# A helical minibinder against elongation factor P

The binder covers a patch of elongation factor P from the Parcubacteria group, made of strands, loops and a short helical stretch. A glycine- and threonine-rich segment lies on one side, nonpolar side chains in the middle, and charged ones on the other side. Nothing here is measured: all structures and effects come from computational prediction.

Target sequence: MLEPNDLKKGVIFKYKDALLEVTDYSHTHKGRGSATVTIKVRDLLTNSVLTFNFKAGEKVEEVVLERRAAEYLYQDQTALHFMDTANFEQISVDKSLLDDKVGFIKEGQGVTLVQYEDRLIDVDLPPKVVLKVKSTEPAVKGDTASGTVFKPATLETDYQINVPLFVKEGDLIRVNTETGEYVERVS

Starting binder: MSQEEFEEKLEAFIEKLEGVIELGLNADIDEDRLHDMMWNLYMEFMREFEPRLSPEQIIEVNQEYLEELEELEEVMEEKAREERRNQ

Computed backbone of the complex, before any changes:
Amino acid sequence: MLEPNDLKKGVIFKYKDALLEVTDYSHTHKGRGSATVTIKVRDLLTNSVLTFNFKAGEKVEEVVLERRAAEYLYQDQTALHFMDTANFEQISVDKSLLDDKVGFIKEGQGVTLVQYEDRLIDVDLPPKVVLKVKSTEPAVKGDTASGTVFKPATLETDYQINVPLFVKEGDLIRVNTETGEYVERVS
Amino acid sequence: MSQEEFEEKLEAFIEKLEGVIELGLNADIDEDRLHDMMWNLYMEFMREFEPRLSPEQIIEVNQEYLEELEELEEVMEEKAREERRNQ
Repeated sequence: MLEPNDLKKGVIFKYKDALLEVTDYSHTHKGRGSATVTIKVRDLLTNSVLTFNFKAGEKVEEVVLERRAAEYLYQDQTALHFMDTANFEQISVDKSLLDDKVGFIKEGQGVTLVQYEDRLIDVDLPPKVVLKVKSTEPAVKGDTASGTVFKPATLETDYQINVPLFVKEGDLIRVNTETGEYVERVS
Repeated sequence: MSQEEFEEKLEAFIEKLEGVIELGLNADIDEDRLHDMMWNLYMEFMREFEPRLSPEQIIEVNQEYLEELEELEEVMEEKAREERRNQ
């Protein structure tokens, strides 16, 4: 159990079914009333920023998130299926948790599963992944007047991103999984 | 962005792109990697300045990048042709 002075920046705690991370900490003392602590928190499940008022004597439960290295095995209609690489347990992740991240995951891709108790709350991709360009149109040579510096490319995962004009079908490319942007070609 | 500031930033950007061409001439670096170096310079410029550029200024930056990219490709083609003659 945590007390007001324990709620420093980066601490995660549970409150009324919410999972909250402290982003800022301040003390407030009101005249004749009891002291309160005001903190800014982010709800890790909704990504909302909230102000939390913490009275003297109140205690909250600290949360420590579990992180597990895993490898993508396959998907079906509703879920992606992973294997914990330490103990070989198979773990199913609802596609809704992944959103656009699905476009960056190919068979064999390593990820980190983020859990609270038996509840999966996030899947962390590596910052960058290598994917093959399945198709992209050749660029028009010599057309600098257009000012067009990128074109669509379909990756082996069937996800579409924008790539520089020099990228060709069959290229292996590194992609930033946080921004969805092309980084470089891989030899 | 004001025209004076834009010209200053654009000139610095072009100098960096020309540095990549010089590197391609003087070092044994794969052309694909040189392409990516130019692309990264373009993306760094746009991430920093794009919110402050007019549509016309954006087009000018893109045109300069594409012109320097073509220059790189011409330089690397000539370098490769020269190396074949010397084998």

The binder has 87 residues, so every residue numbered above that belongs to the target, and all substitutions are in the binder. Helix 2 lays W39 against V149, F150, P164, F166 and Y182, and faces the charged stretch from E181 to R185. Helix 3 runs along G142 to V149. Each design is made from the best design so far and compared with it.

## Helices 2 and 3 across the patch

The first design combines N40D, Y42F, R47Q and E67I. N40 grazes V183, Y42 rests on V149, R47 forms a salt bridge with E181, and E67 lies against T144. This form of the binder is predicted to grip the target far less tightly. No reliable pose emerges. Losing the salt bridge may contribute, but the four effects cannot be separated.

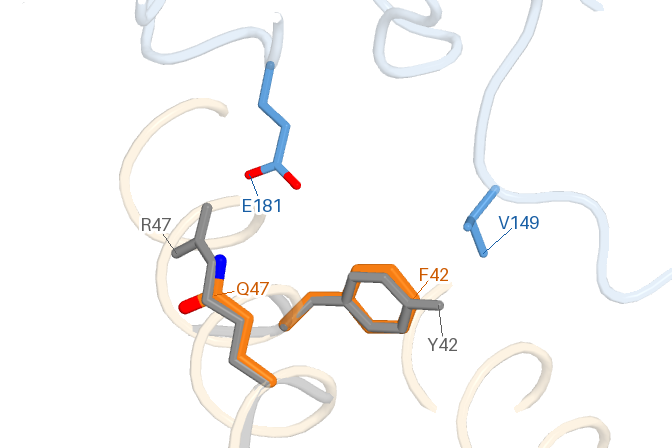
Y42F and R47Q near target V149 and E181, overlaid on the earlier pose, with old side chains gray, new ones orange and target residues blue. The close-ups each come from a single predicted structure, whose polar contacts are dashed; some don't hold up in repeat predictions, and the text doesn't count them.

R47F replaces the partner of E181, while Y65N replaces a ring lying on V149. With both in place, predicted binding is much weaker than for the starting design. The binder's position becomes uncertain, plausibly because phenylalanine cannot pair with a carboxylate and asparagine offers valine little nonpolar surface.

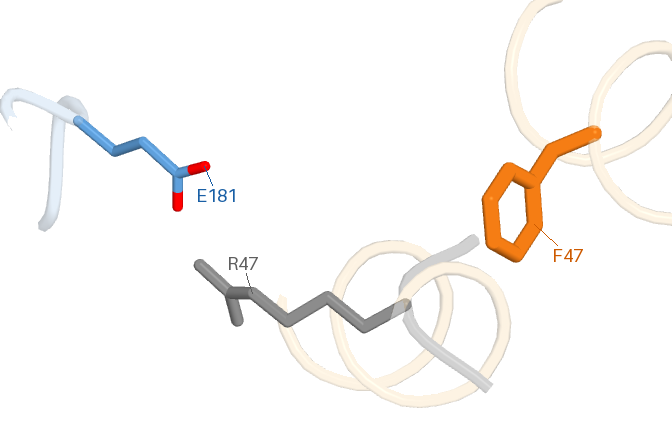
R47F near target E181, overlaid on the earlier pose.

D32Y and D36A change two aspartates. D32 forms a salt bridge with R185. D36 packs against F166, Y182 and E184, close to the last one's like charge, and hydrogen-bonds to Y182 and the R185 backbone. Binding after these substitutions is predicted to be far weaker. No convincing complex forms, perhaps because an alanine side chain can make neither hydrogen bond.

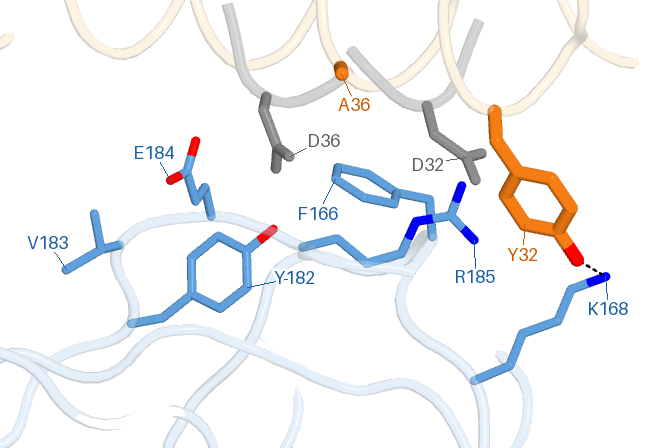
D36A and D32Y with target F166, K168 and Y182 to R185.

N40Y enlarges the residue that grazes V183. It comes with N62V, where the asparagine touches G147 and V149 and hydrogen-bonds to the G147 backbone. Should both be made, recognition of the target is expected to deteriorate sharply. The pose is unresolved, and valine's lack of a hydrogen-bonding group is one possible cause.

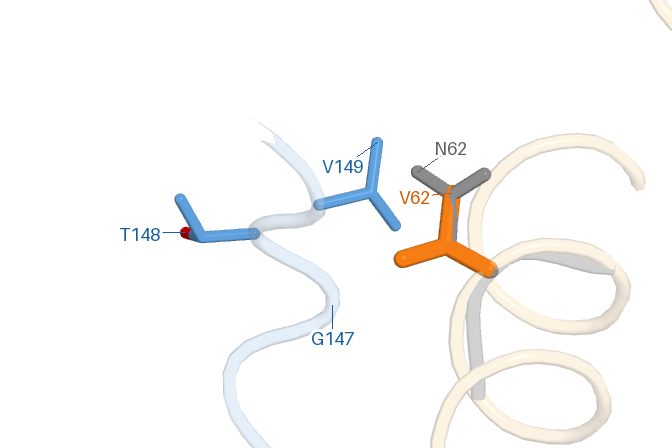
N62V near target G147, T148 and V149, overlaid on the earlier pose.

The next design carries R33Y, D36H, R47S and L66A. R33 has no steady contact, D36 and R47 make the polar links described above, and L66 covers T144, G147 and V149. The variant's predicted affinity decreases greatly. It has no dependable pose, which may reflect disturbance of both helices at once.

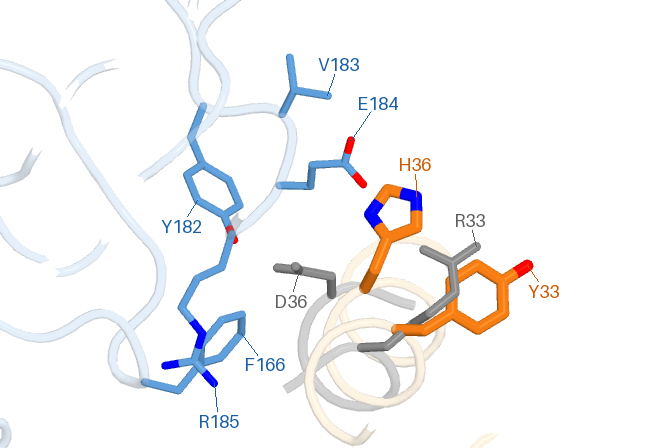
D36H and R33Y with target F166 and Y182 to R185.

R33L, H35F, D36K and Y42L all fall in helix 2. Besides the free R33, the hydrogen-bonding D36 and Y42 on V149, they replace H35, which touches F166 and hydrogen-bonds to R185. With the starting design as the baseline, they lower predicted affinity steeply. Placement is again unreliable; a lysine near positive R185 is one suspect. None of the substitutions so far is kept.

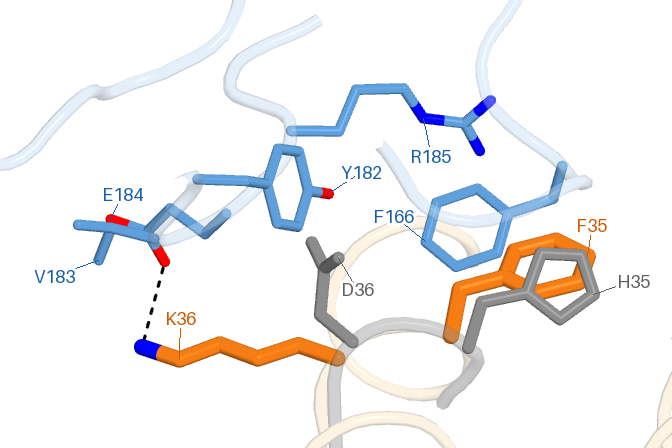
D36K and H35F with target F166 and Y182 to R185.

## Around target R185 and F166

D32E lengthens the acid paired with R185, and L69Q makes polar a residue packed against F166. This form is predicted to grip the target about as tightly, and is not kept. E32 still touches R185 but without the salt bridge, and Q69 only brushes F166. The H35 hydrogen bond to R185 disappears, as does the close approach of D36 to E184. Either the lost contacts matter little, or reduced repulsion offsets them.

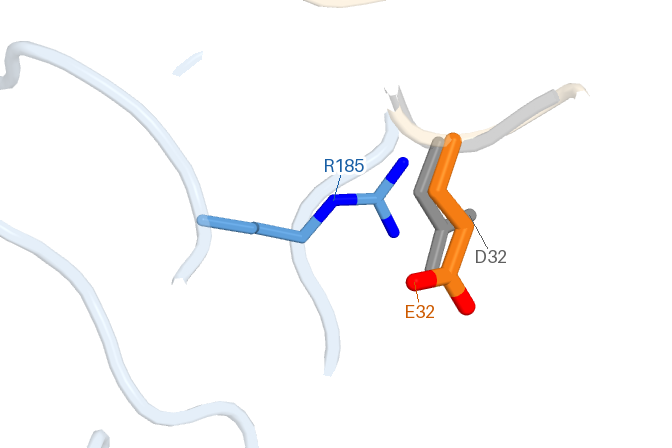
D32E beside target R185.

D32N removes the charge facing R185, and M43F puts a ring where methionine just reaches E181. With these in place, modelled binding is weaker than for the starting design, so both are dropped. N32 hydrogen-bonds to R185 and F43 still only grazes E181, but the salt bridge from R47 to E181 is gone. Since the previous design tolerates losing the bridge at position 32, the loss at R47 seems the likelier cause.

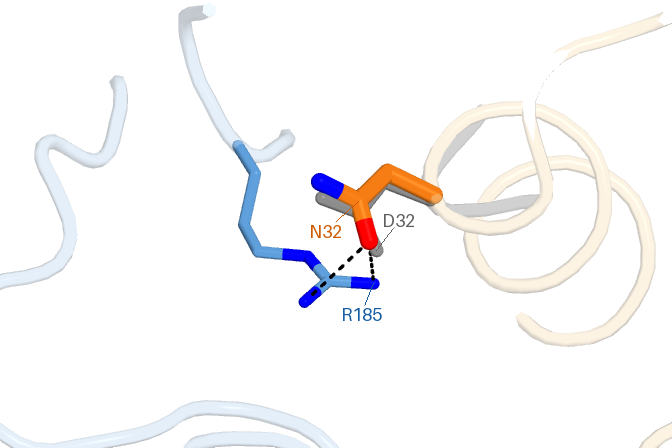
D32N beside target R185.

D36N, Y42W, L66H and E70S span the interface. They alter D36 at Y182 and R185, Y42 on V149, L66 over T144 to V149, and E70, which touches T144 and hydrogen-bonds to the G142 backbone. Predicted binding afterwards is far weaker, and the set is discarded. No trustworthy pose is found. The more polar histidine may suit the surface under L66 poorly, though any of the four could be responsible.

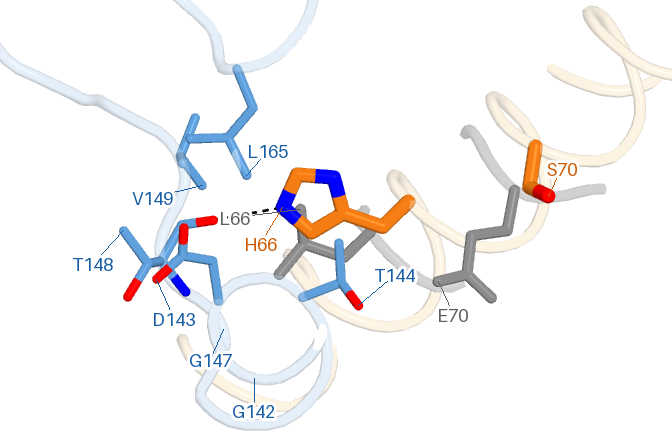
L66H and E70S with target G142 to T144, G147 to V149 and L165.

H35Q changes the residue touching F166 and R185, and E60S changes one with no steady target contact. Should both be made, recognition is predicted to improve, and this becomes the best design so far. Q35 keeps both of the histidine's contacts, while S60 stays clear of the target. The binder's D32 backbone gains a hydrogen bond to R185, and D36 gains a salt bridge to it and no longer crowds E184. Flexible glutamine may let this polar cluster settle, although its effect is not isolated from E60S.

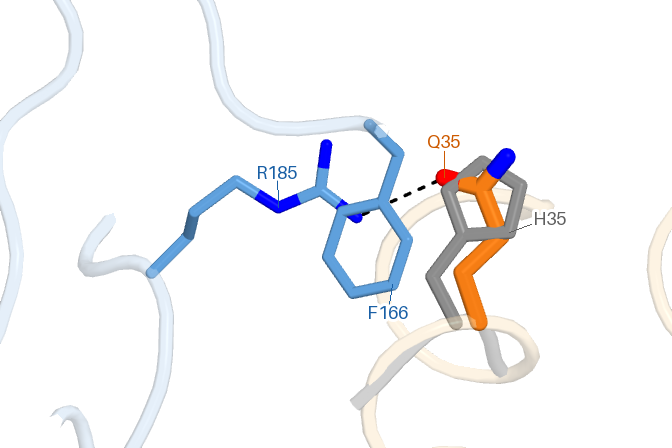
H35Q with target F166 and R185.

## The target's G142 to V149 segment and the interface margins

On this new background come Y42N, M43E, Y65M and E70Q. Both tyrosines lie on V149, M43 skims E181, and E70 now only brushes G142 and T144. The variant's computed affinity decreases greatly, and it is set aside. Its pose is uncertain. Removing both rings from V149 could be costly, as could bringing an acid toward E181.

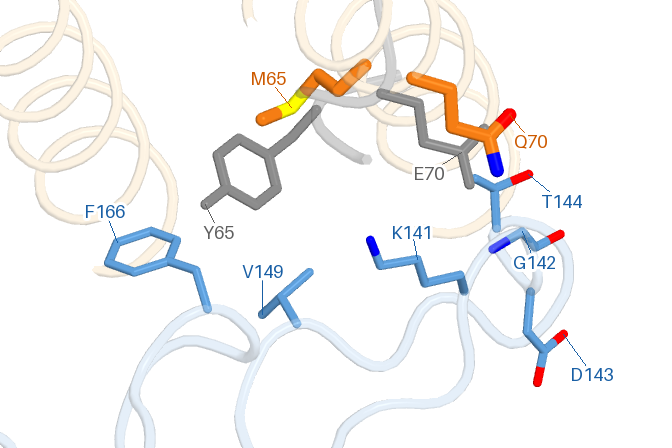
E70Q and Y65M with target K141 to T144, V149 and F166, overlaid on the earlier pose.

F49Y and P55S alter residues in helices 2 and 3 that have no steady contact with the target. Relative to the best design so far, they keep predicted affinity near baseline and are not adopted. Neither new residue engages the target, which probably explains the indifference.

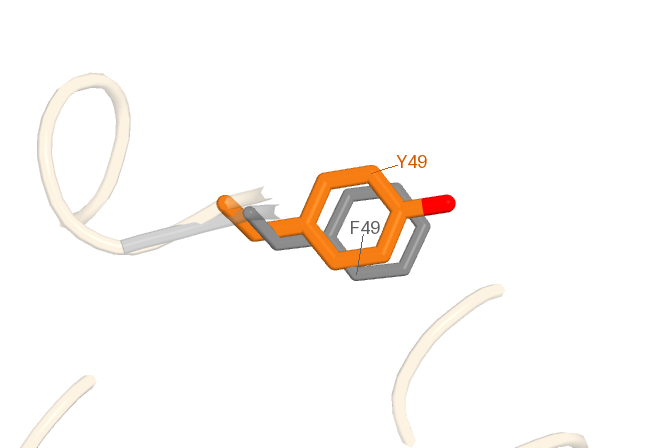
F49Y, with no target residue near enough to be drawn.

N40D and E70R change two light contacts, one with V183 and the other with G142 and T144. This form is predicted to grip the target far less tightly and is dropped. No reliable pose appears, and such slight original contacts do not explain why. The new charges might be unwelcome, with D40 near the acidic E184 and R70 near K141.

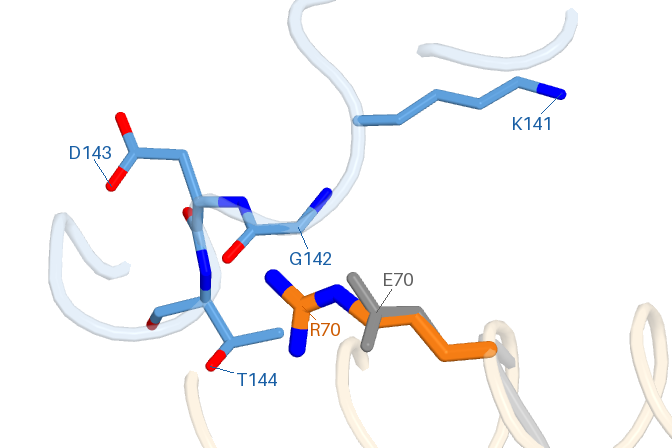
E70R near target K141 to T144, overlaid on the earlier pose.

Q35R replaces the glutamine on F166 and R185, and N62L replaces the asparagine bonded to the G147 backbone. With these in place, binding is expected to be much weaker than for the best design so far, which stands. The complex is poorly defined. Arginine may repel R185, and leucine, like valine earlier, cannot supply the hydrogen bond.

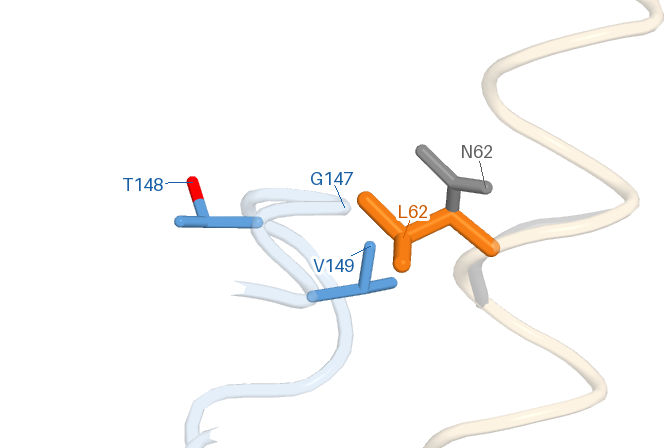
N62L near target G147, T148 and V149, overlaid on the earlier pose.

D32S, Q35L, R47K and N62D alter two partners of R185 and the partners of E181 and G147. Binding after these substitutions is predicted to be far weaker, and none is retained. There is no dependable pose. Aspartate has asparagine's shape but lacks its hydrogen-bond donor, which may matter at G147; leucine also gives up the side-chain bond to R185.

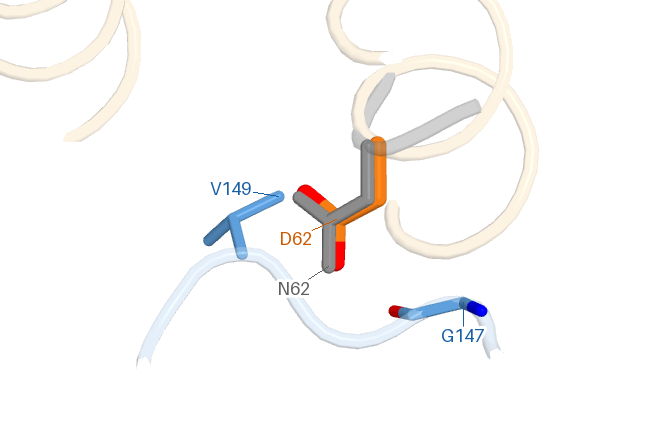
N62D with target G147 and V149.

## The flanks at target T144 and R185

D32S appears again, now with Q63R, L69V and E70Y. D32 pairs with R185, Q63 hydrogen-bonds to the A145 backbone, L69 touches F166, and E70 brushes G142 and T144. Should these be made, recognition is predicted to continue essentially unaltered, so they are not carried forward. S32 keeps only its backbone bond to R185, R63 preserves the bond to A145, V69 leaves F166, and Y70 settles against G142 and T144. The bridge at 32 and the packing at 69 again look dispensable, unless Y70 compensates.

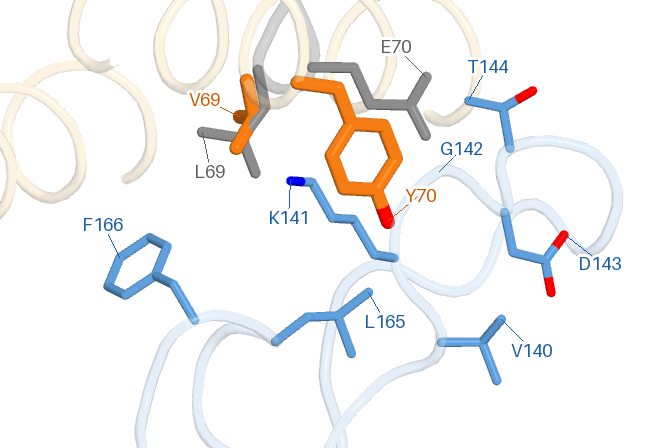
E70Y and L69V with target V140 to T144, L165 and F166.

E18K, A27E and M37R change residues without steady target contacts, while Q63I replaces the glutamine bonded to the A145 backbone. The variant's predicted affinity increases, making it the best design so far. K18, E27 and R37 stay off the target, and I63 trades the hydrogen bond for light contact with T144, A145 and G147. These contacts do not explain the gain, which may arise within the binder itself.

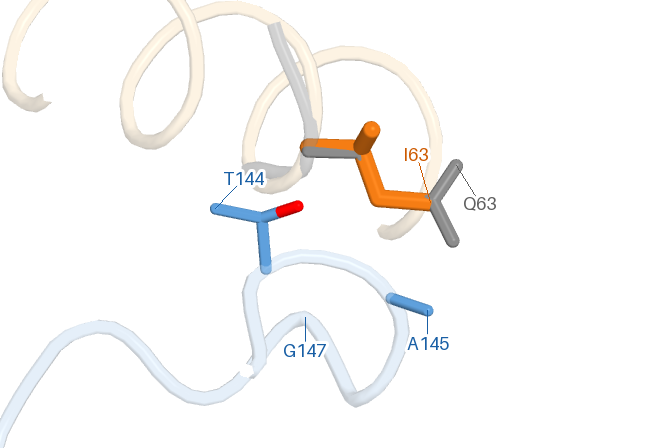
Q63I with target T144, A145 and G147.

D32E, R33H, N40W and E70L follow. D32 pairs with R185, and R33 now hydrogen-bonds to that residue's backbone, close to its like charge. N40 grazes V183, and E70 grazes G142 and T144. Against the best design so far, the set leaves predicted affinity at about baseline and is not kept. E32 loses the salt bridge but retains its other contacts, and H33 lets go of the target. W40 bonds to the V183 backbone and touches E184, while L70 packs against G142 and T144. Gains and losses may simply cancel.

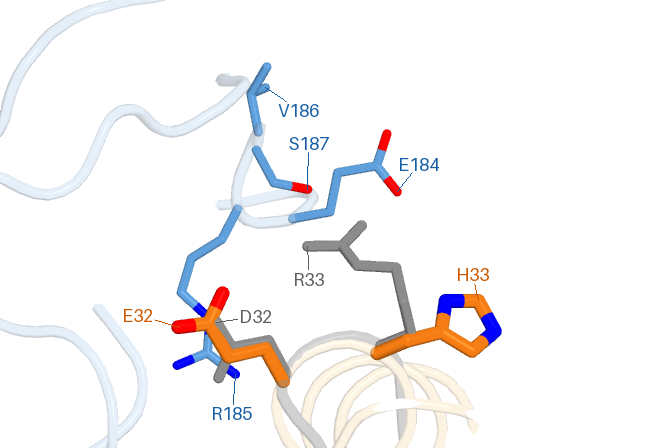
D32E and R33H with target E184 to S187.

## The whole interface

The best design overall carries E18K, A27E, H35Q, M37R, E60S and Q63I. It is predicted to bind far better than the starting design, with a confidently modelled interface.

Final binder: MSQEEFEEKLEAFIEKLKGVIELGLNEDIDEDRLQDRMWNLYMEFMREFEPRLSPEQIISVNIEYLEELEELEEVMEEKAREERRNQ

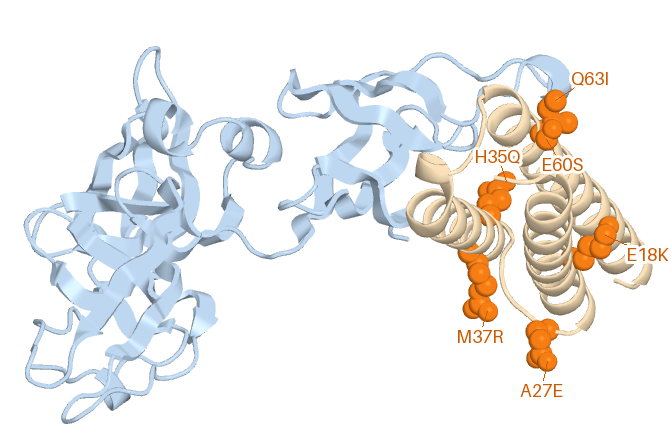
The final complex, with the target pale blue, the binder pale orange and side chains that differ from the start as orange spheres.

The predictions favor covering the target's V149 and F166 with large nonpolar side chains. W39 sits at the center, though it is never varied, with Y42, Y65 and L66 around V149. Polar partners surround them: aspartate at 36 for Y182 and R185, glutamine at 35 for R185, arginine at 47 for E181, and asparagine at 62 for the G147 backbone. Every design altering 36, 42, 47, 62, 65 or 66 loses its reliable pose, although each also carries other substitutions, so individual requirements remain inferences.

Positions 32, 63 and 69 are more accommodating, and 70 can take tyrosine or leucine, but added contacts at the margins bring no net predicted gain. The predictions argue against stripping the cover from V149, removing the polar partners, putting positive charge at 35 or 36, or combining an acid at 40 with arginine at 70.